# Designing a minibinder for an Aspergillus IgE-binding protein

The target is an IgE-binding protein from Aspergillus: MHISLLSSALALTLAAPSLAQVGGWITPDAGQTGTITDPSRVYCIIADGRLEASRDCTVFTSNGEGGFSSANGWLYLNEESAELGFASEEPSFLWQGRPAAIGGSTELLSYFTATDEEPVYGPTWNHVPGTNHVGIWTGDVSSEAPVWLSFVPESS

The starting binder is: MSEENKELAFELMKERILEIAKDNPELEKKFKKKIKEAEEKFPELTEEDLRSNKWFYLILAFL

Backbone model:
Amino acid sequence: MHISLLSSALALTLAAPSLAQVGGWITPDAGQTGTITDPSRVYCIIADGRLEASRDCTVFTSNGEGGFSSANGWLYLNEESAELGFASEEPSFLWQGRPAAIGGSTELLSYFTATDEEPVYGPTWNHVPGTNHVGIWTGDVSSEAPVWLSFVPESS
Amino acid sequence: MSEENKELAFELMKERILEIAKDNPELEKKFKKKIKEAEEKFPELTEEDLRSNKWFYLILAFL
């Protein structure tokens, strides 16, 4: 007794959620590895959470649900410092972005609650002058430098 | 930014630009010419010039 209906139903259910997300915010697929960089890919998040010109970029793994894990922990916004860092436990906020037209990157990474349809923080971030941490953008161009963040999938 | 970090940012910028032209010899030739011009100006570049990717976008826009 073989039932192929499970395979067909599974394919349909997987396709439907993708269509419902058209024009919205997305996360990279579960298990996808990559780096988080500025738009030019010259600067990347390193082990202490700073956005630096470096060849030693932190490698993140998407959990498919808005979490980015790494050897250093989970990428999160530390609300006490107002800067990106790493947490030992998966944070409740979700990372989402916009799909690039080509190349597979997820652009304009922003930070959402599980229930919000708009970002709580981002897509503009502050590339903090002097320290290169990534902080909350407030629009004060006299003391802040704007930056946008990309998830860049591991190429090969 | 230390001088070492500024130098690395510039080297990475050049690498990323050449990756864009990797499979296009005519584009690679144009980008190498623009990179050489940028190298002549590198001692005058500020940290903000590098962080804003000024030269990265100028080289791409010259296409």

All structures and binding outcomes here are computed predictions, not laboratory measurements.

## Around the target's Tyr43 and Arg41

Do lysine in place of the binder's Asn5 and glutamate in place of its Arg51 help, hurt or make no difference? They hurt predicted binding. Arg51, in helix 3, rests against target Tyr43 and His127 and hydrogen-bonds to His127 and Asn132. The shorter, negative glutamate only grazes this patch. Lys5 gains a hydrogen bond to the backbone of target Ala53, apparently too little to compensate.

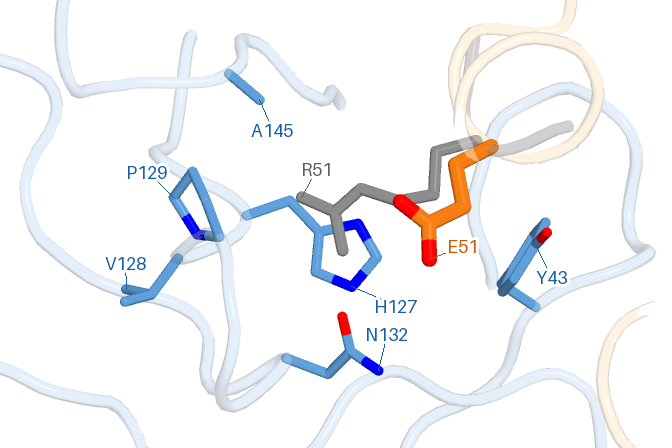
Glutamate (new, orange) replaces binder Arg51 (old, gray) beside target Tyr43, His127 and Asn132 (blue). These views use one predicted model apiece and draw its polar contacts as dashes; the text follows the consensus of the predictions, so the two can differ.

True or false: proline in place of Ala9, glutamine in place of Arg16 and methionine in place of Leu50 weaken the binder? True, predicted binding is far weaker, and no reliable complex emerges. Previously, Ala9 met target Tyr43, and Arg16 hydrogen-bonded to the backbone of target Arg41. Proline may disrupt helix 1, though this round cannot separate the substitutions.

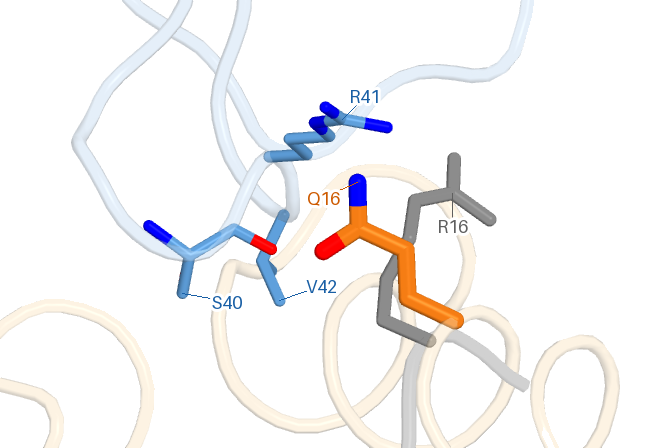
Glutamine replaces binder Arg16, overlaid on the earlier pose near target Ser40, Arg41 and Val42.

## Helix 4 and the neighboring contacts

With valine in place of Trp55, leucine in place of Ile59 and isoleucine in place of Leu60, does the binder hold more tightly? Yes, it is predicted to, and it becomes the running best. These helix 4 positions had no lasting target contact, and now Ile60 only brushes target Thr13. The benefit may be indirect: binder Met13 settles against target Val42, although binder Arg16 loses its backbone hydrogen bond and sits near the like charge of target Arg41.

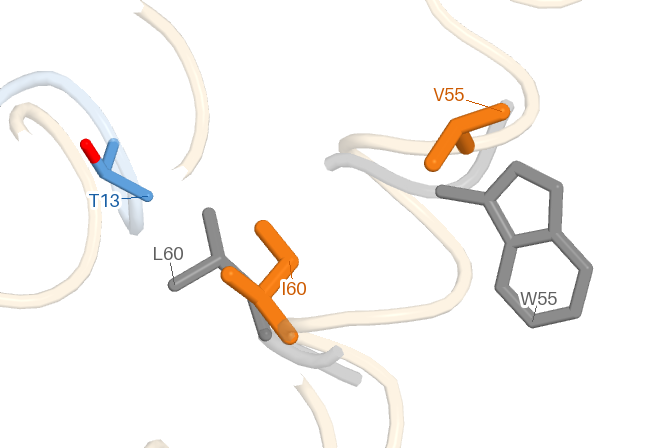
Isoleucine replaces binder Leu60 and valine replaces Trp55, with target Thr13 drawn and the old binder overlaid on the new pose.

Is asparagine in place of both Asp23 and Arg51 likely to harm binding? Yes, harm is predicted. Binder position 23 stays off the interface, while Asn51 loses arginine's hydrogen bonds, probably for lack of reach. The binder shifts, gaining hydrogen bonds from its Leu50 backbone to target Tyr43 and from Ser52 to target His127, but giving up contacts at its Ala9, Met13 and Asn53.

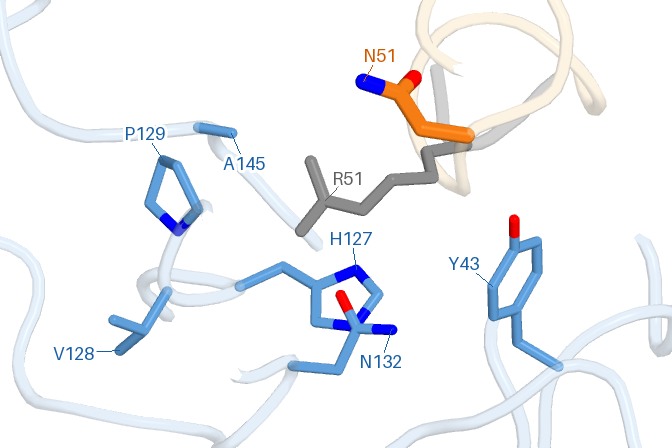
Asparagine replaces binder Arg51 near target Tyr43, His127 and Asn132.

How would you rate tyrosine in place of Leu12, glutamate in place of Arg51 and methionine in place of Leu63? They hurt predicted binding greatly, leaving no dependable pose. Binder Leu12 had nestled among target Val42, Ala53, Ser54 and Arg55, where tyrosine may be too bulky. Losing Arg51 probably contributes as well.

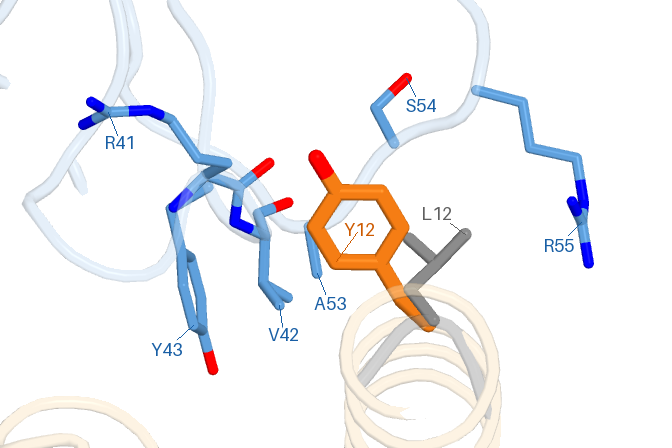
Tyrosine replaces binder Leu12, overlaid on the earlier pose among target Val42, Ala53, Ser54 and Arg55.

Is it true that methionine in place of Leu58 and valine in place of Leu63 weaken the binder? No, predicted binding hardly changes, and the running best stays. The pose moves, but neither position holds a target contact before or after, which fits a neutral exchange of hydrophobic side chains.

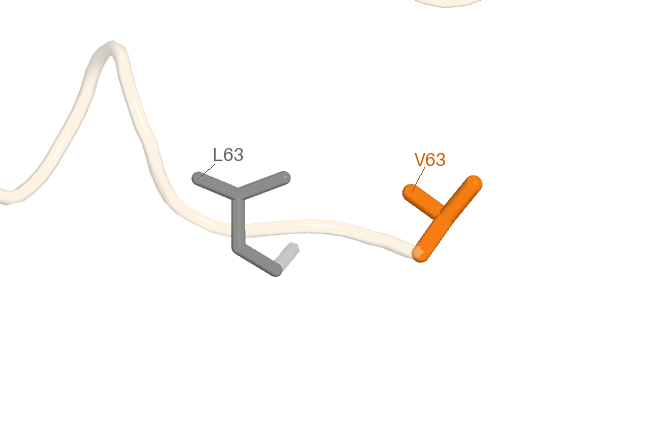
Valine replaces binder Leu63, with the old binder overlaid on the new pose.

## The faces of helices 1 and 3

Does a variant with phenylalanine in place of Leu8, aspartate in place of Glu11 and glutamine in place of Arg51 bind more tightly than the running best? No, far less tightly in the prediction, with its placement unresolved. Binder Leu8 had lightly touched target Ala53, Ser54 and Arg55, while Glu11 had no stable partner. Glutamine can form hydrogen bonds but lacks arginine's length and charge, which may explain part of the loss.

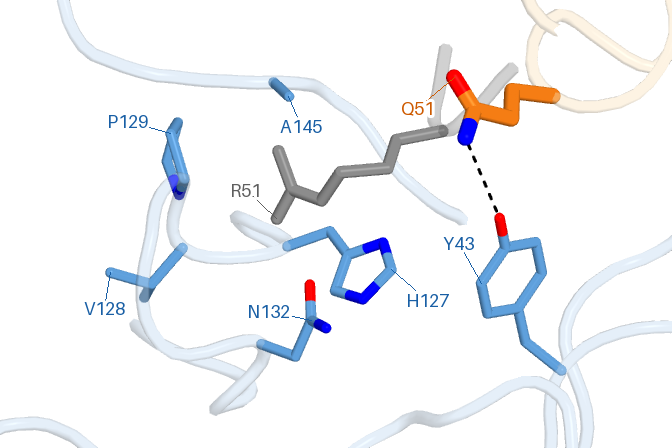
Glutamine replaces binder Arg51 beside target Tyr43, His127 and Asn132.

Are glutamate in place of Met13 and histidine in place of Arg51 likely to be harmful? Yes, the predicted harm is large, and the binder has no trustworthy position. Glutamate puts a charge where methionine met the hydrophobic target Val42, and histidine may be too short to reproduce arginine's bonds.

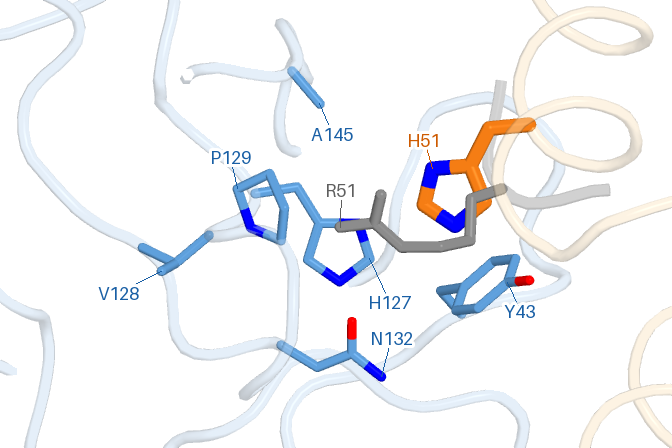
Histidine replaces binder Arg51 near target Tyr43, His127 and Asn132.

Are histidine in place of Asn5 and valine in place of both Arg16 and Glu19 helpful, harmful or neutral? They are very harmful to predicted binding, and the complex is uncertain. Of these binder residues, only Arg16 had substantial contact, lying against target Arg41. Valine may forfeit that contact, and its branching near the backbone could destabilize helix 1.

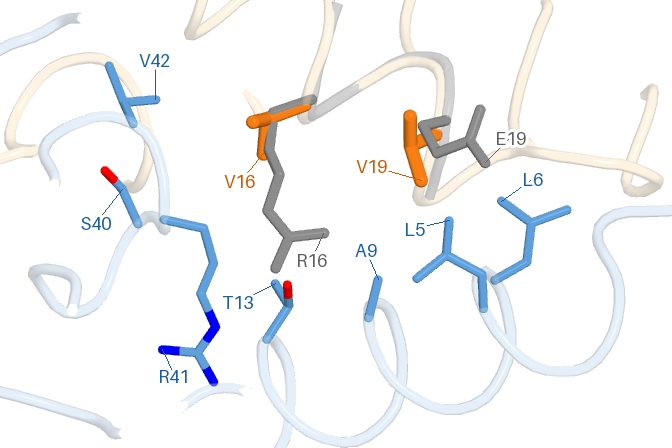
Valines replace binder Arg16 and Glu19, overlaid on the earlier pose with target Leu5, Leu6, Arg41 and Val42.

## The loops and the edges of the interface

True or false: asparagine in place of Glu44 and phenylalanine in place of Leu58 make a weaker binder? False, it is predicted to be stronger, and both substitutions join the running best. Neither position keeps a target contact, so the effect seems indirect. In the shifted pose, binder Arg16 regains its hydrogen bond to the backbone of target Arg41 and escapes the close like charge. Meanwhile, binder Ala9 loosens from target Tyr43, and binder Asn53 loses its bond to target Ser40.

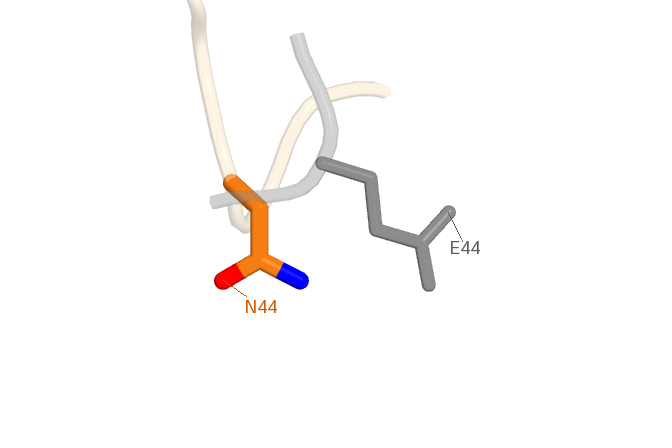
Asparagine replaces the binder's Glu44.

Do tyrosine in place of Phe42, lysine in place of Glu48 and glutamine in place of Leu63 tighten binding? No, modelled binding loosens. In the running best, binder Leu63 now lies against target Leu10. The variant shifts and loses this hydrophobic contact, plausibly because glutamine is polar. The other two positions have no regular target partner.

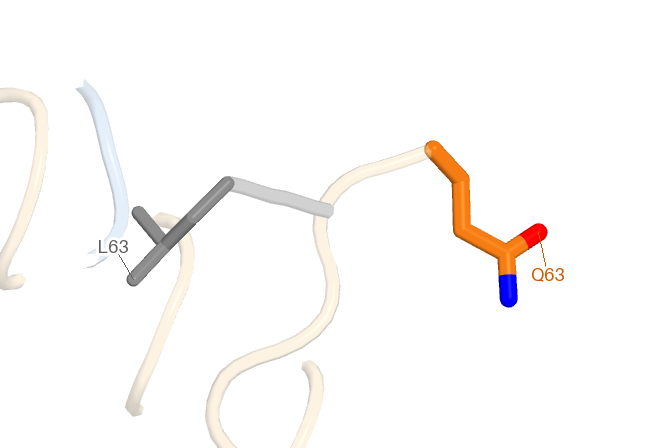
Glutamine replaces binder Leu63, with the old binder overlaid on the new pose.

Would you expect harm from phenylalanine in place of Met13 and leucine in place of Arg51? Severe harm is predicted, with no convincing pose. Leucine's side chain cannot hydrogen-bond to target His127 or Asn132, and a rigid ring may fit target Val42 less well than flexible methionine does.

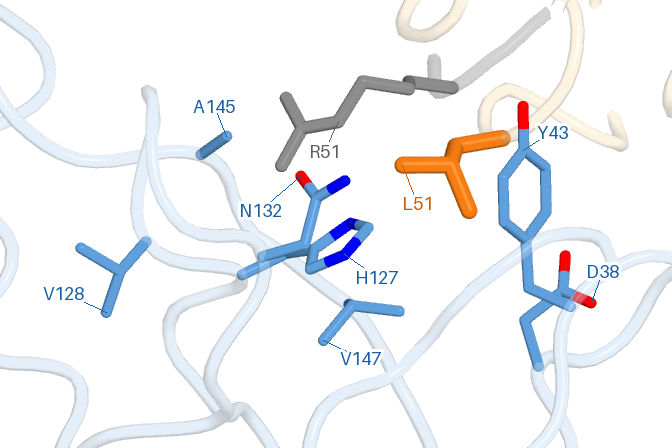
Leucine replaces binder Arg51 near target Asp38, Tyr43, His127 and Asn132.

Do glycine in place of Asn53, tyrosine in place of Phe62 and valine in place of Leu63 help, hurt or do neither? They hurt predicted binding. The binder moves, losing Asn53's hydrogen bond to target Asp38 and Leu63's contact with target Leu10, while Tyr62 merely skims target Ile3. Valine at position 63 was tolerated earlier, when there was no contact there to lose.

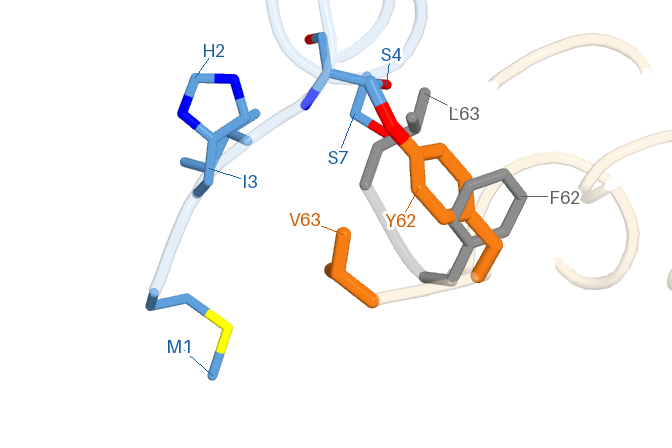
Valine replaces binder Leu63 and tyrosine replaces Phe62 near target His2, Ile3 and Ser4, with the old binder overlaid on the new pose.

True or false: lysine in place of Glu28, arginine in place of Lys34 and glutamate in place of Asn44 weaken the binder? True, according to the prediction. The pose changes, but none of these positions engages the target, so contacts offer no explanation. Restoring Glu44 may matter, though this round does not isolate it.

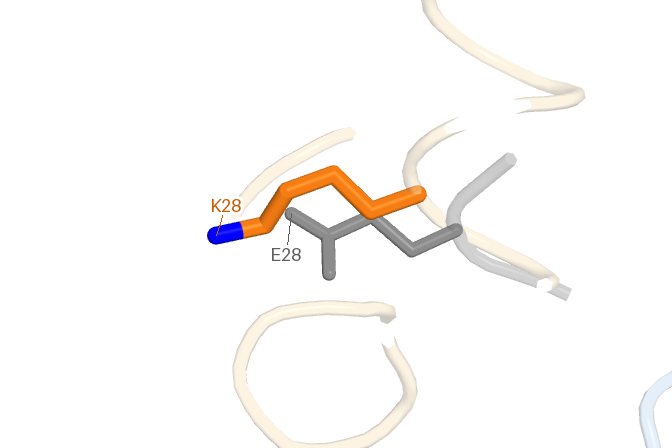
Lysine replaces the binder's Glu28.

## Along the target's Val42, Tyr43 and Arg55

With phenylalanine in place of Met13 and lysine in place of Glu48, does the binder grip more tightly? No, its predicted grip is far looser. Phe13 touches target Ser40 as well as Val42, and Lys48 finds no partner. As the pose shifts, binder Arg51 loses its hydrogen bond to the side chain of target His127, and binder Asn53 trades target Asp38 for Ser40. The larger ring may be pushing the interface out of alignment.

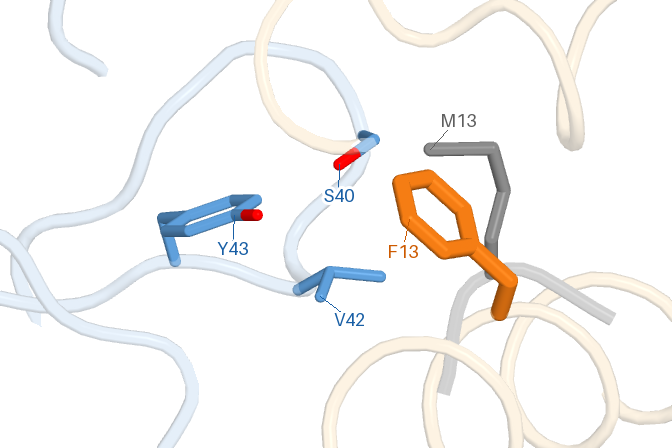
Phenylalanine replaces binder Met13 beside target Ser40, Val42 and Tyr43.

Are aspartate in place of Ala9, arginine in place of Glu15 and glutamine in place of Asn24 likely to do damage? Yes, predicted binding falls sharply, and no credible complex forms. Binder Glu15 had a salt bridge with target Arg55, which arginine would tend to repel. Aspartate also brings charge near target Val42, Tyr43 and Ala53. Binder Asn24 had only a glancing contact with target Leu5.

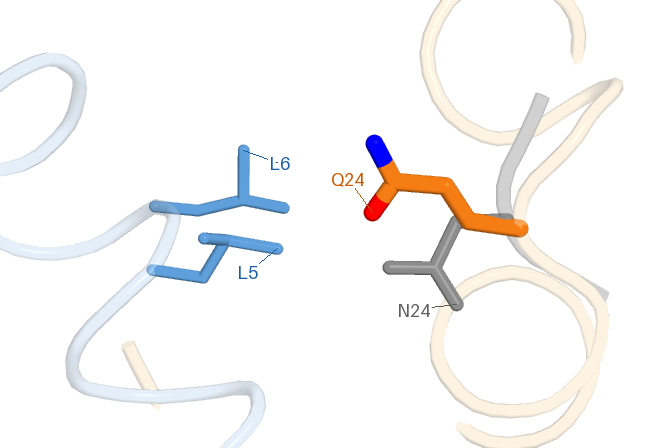
Glutamine replaces binder Asn24, overlaid on the earlier pose near target Leu5 and Leu6.

How would you rate glutamine in place of Asn5 with leucine in place of Arg51? The pair hurts predicted binding badly. In a shifted pose, Leu51 still rests on target Tyr43, but the contacts with target His127 and Asn132 vanish, as does binder Asn53's bond to target Asp38. Gln5 only grazes the target. Hydrophobic contact alone seems insufficient at position 51.

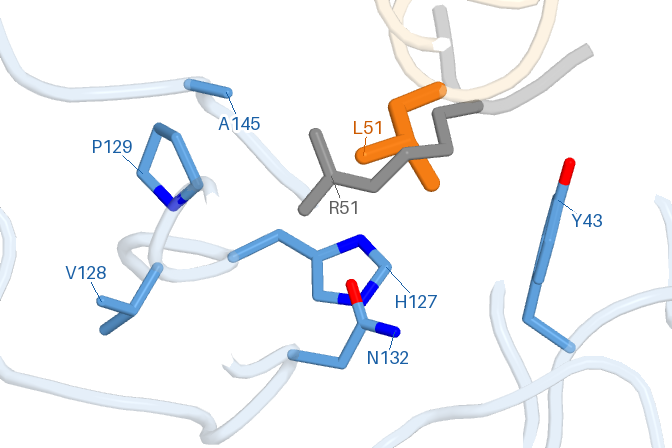
Leucine replaces binder Arg51 beside target Tyr43, His127 and Asn132.

Is it true that proline in place of Leu8 and aspartate in place of Glu26 weaken the binder? Yes, computed binding is weaker. Leu8's contact with target Arg55 disappears, and the altered pose brings binder Arg16 near that residue's positive charge. Proline may also distort helix 1. Binder position 26 stays clear of the target.

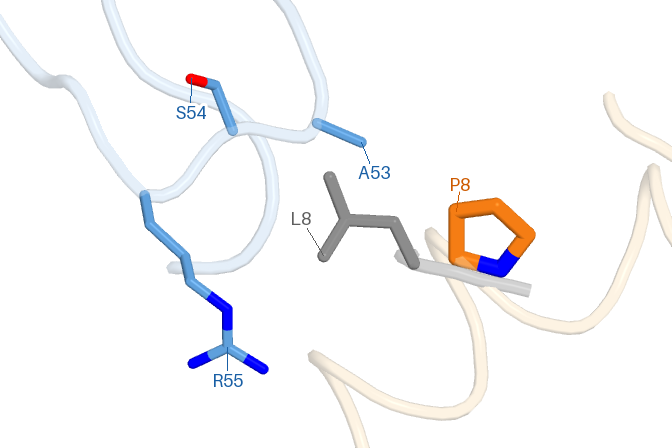
Proline replaces binder Leu8 near target Ala53, Ser54 and Arg55.

Does a variant with asparagine in place of Met13, aspartate in place of Glu15 and tyrosine in place of Arg16 bind more tightly than the running best? No, it is predicted to bind far less tightly and cannot be placed reliably. Polar asparagine probably suits target Val42 poorly, aspartate may fall short of target Arg55, and tyrosine may miss the backbone of target Arg41.

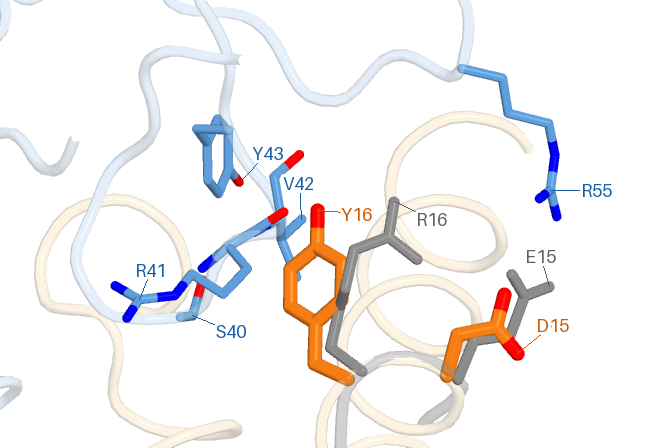
Tyrosine replaces binder Arg16 and aspartate replaces Glu15, overlaid on the earlier pose near target Arg41, Val42 and Arg55.

## The whole interface

The best design overall carries Asn44, Val55, Phe58, Leu59 and Ile60. It is predicted to bind far better than the starting binder, with a confidently modelled interface.

Its sequence is: MSEENKELAFELMKERILEIAKDNPELEKKFKKKIKEAEEKFPNLTEEDLRSNKVFYFLIAFL

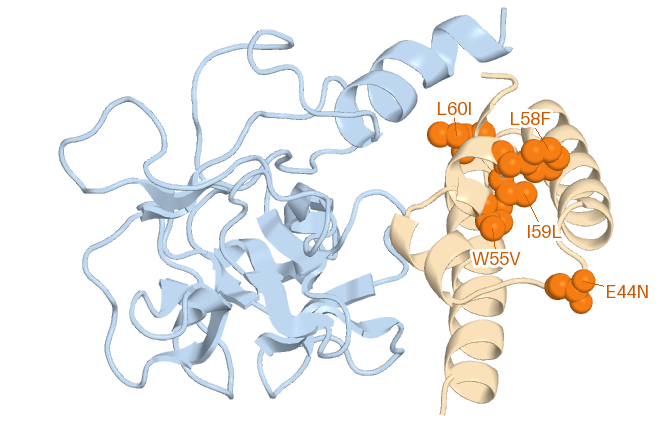
The final complex shows the target in pale blue, the binder in pale orange and the substituted side chains as orange spheres.

What does this target want from a binder? The predictions favor arginine at binder position 51, lying against target Tyr43 and hydrogen-bonding to His127 and Asn132. Every variant that replaces it fares worse, though each also carries other substitutions.

On helix 1, they favor keeping Leu8 against target Arg55, Leu12 between target Val42 and the Ala53 to Arg55 stretch, and flexible, hydrophobic Met13 on target Val42. Long charged side chains complete this face: Glu15 pairs with target Arg55, and Arg16 reaches the backbone of target Arg41. Elsewhere, polar Asn53 bonds to target Asp38, aromatic Phe56 covers target Pro39 and Ser40, and hydrophobic Leu63 meets target Leu10.

The predictions argue against proline in helix 1, charge at binder position 9, polar or aromatic residues at 13, a bulky ring at 12 and a positive charge at 15, all judged from combined substitutions. Both improving rounds include hydrophobic exchanges in helix 4 at positions with little or no target contact, so the predictions favor preserving the contact residues while adjusting the structure around them.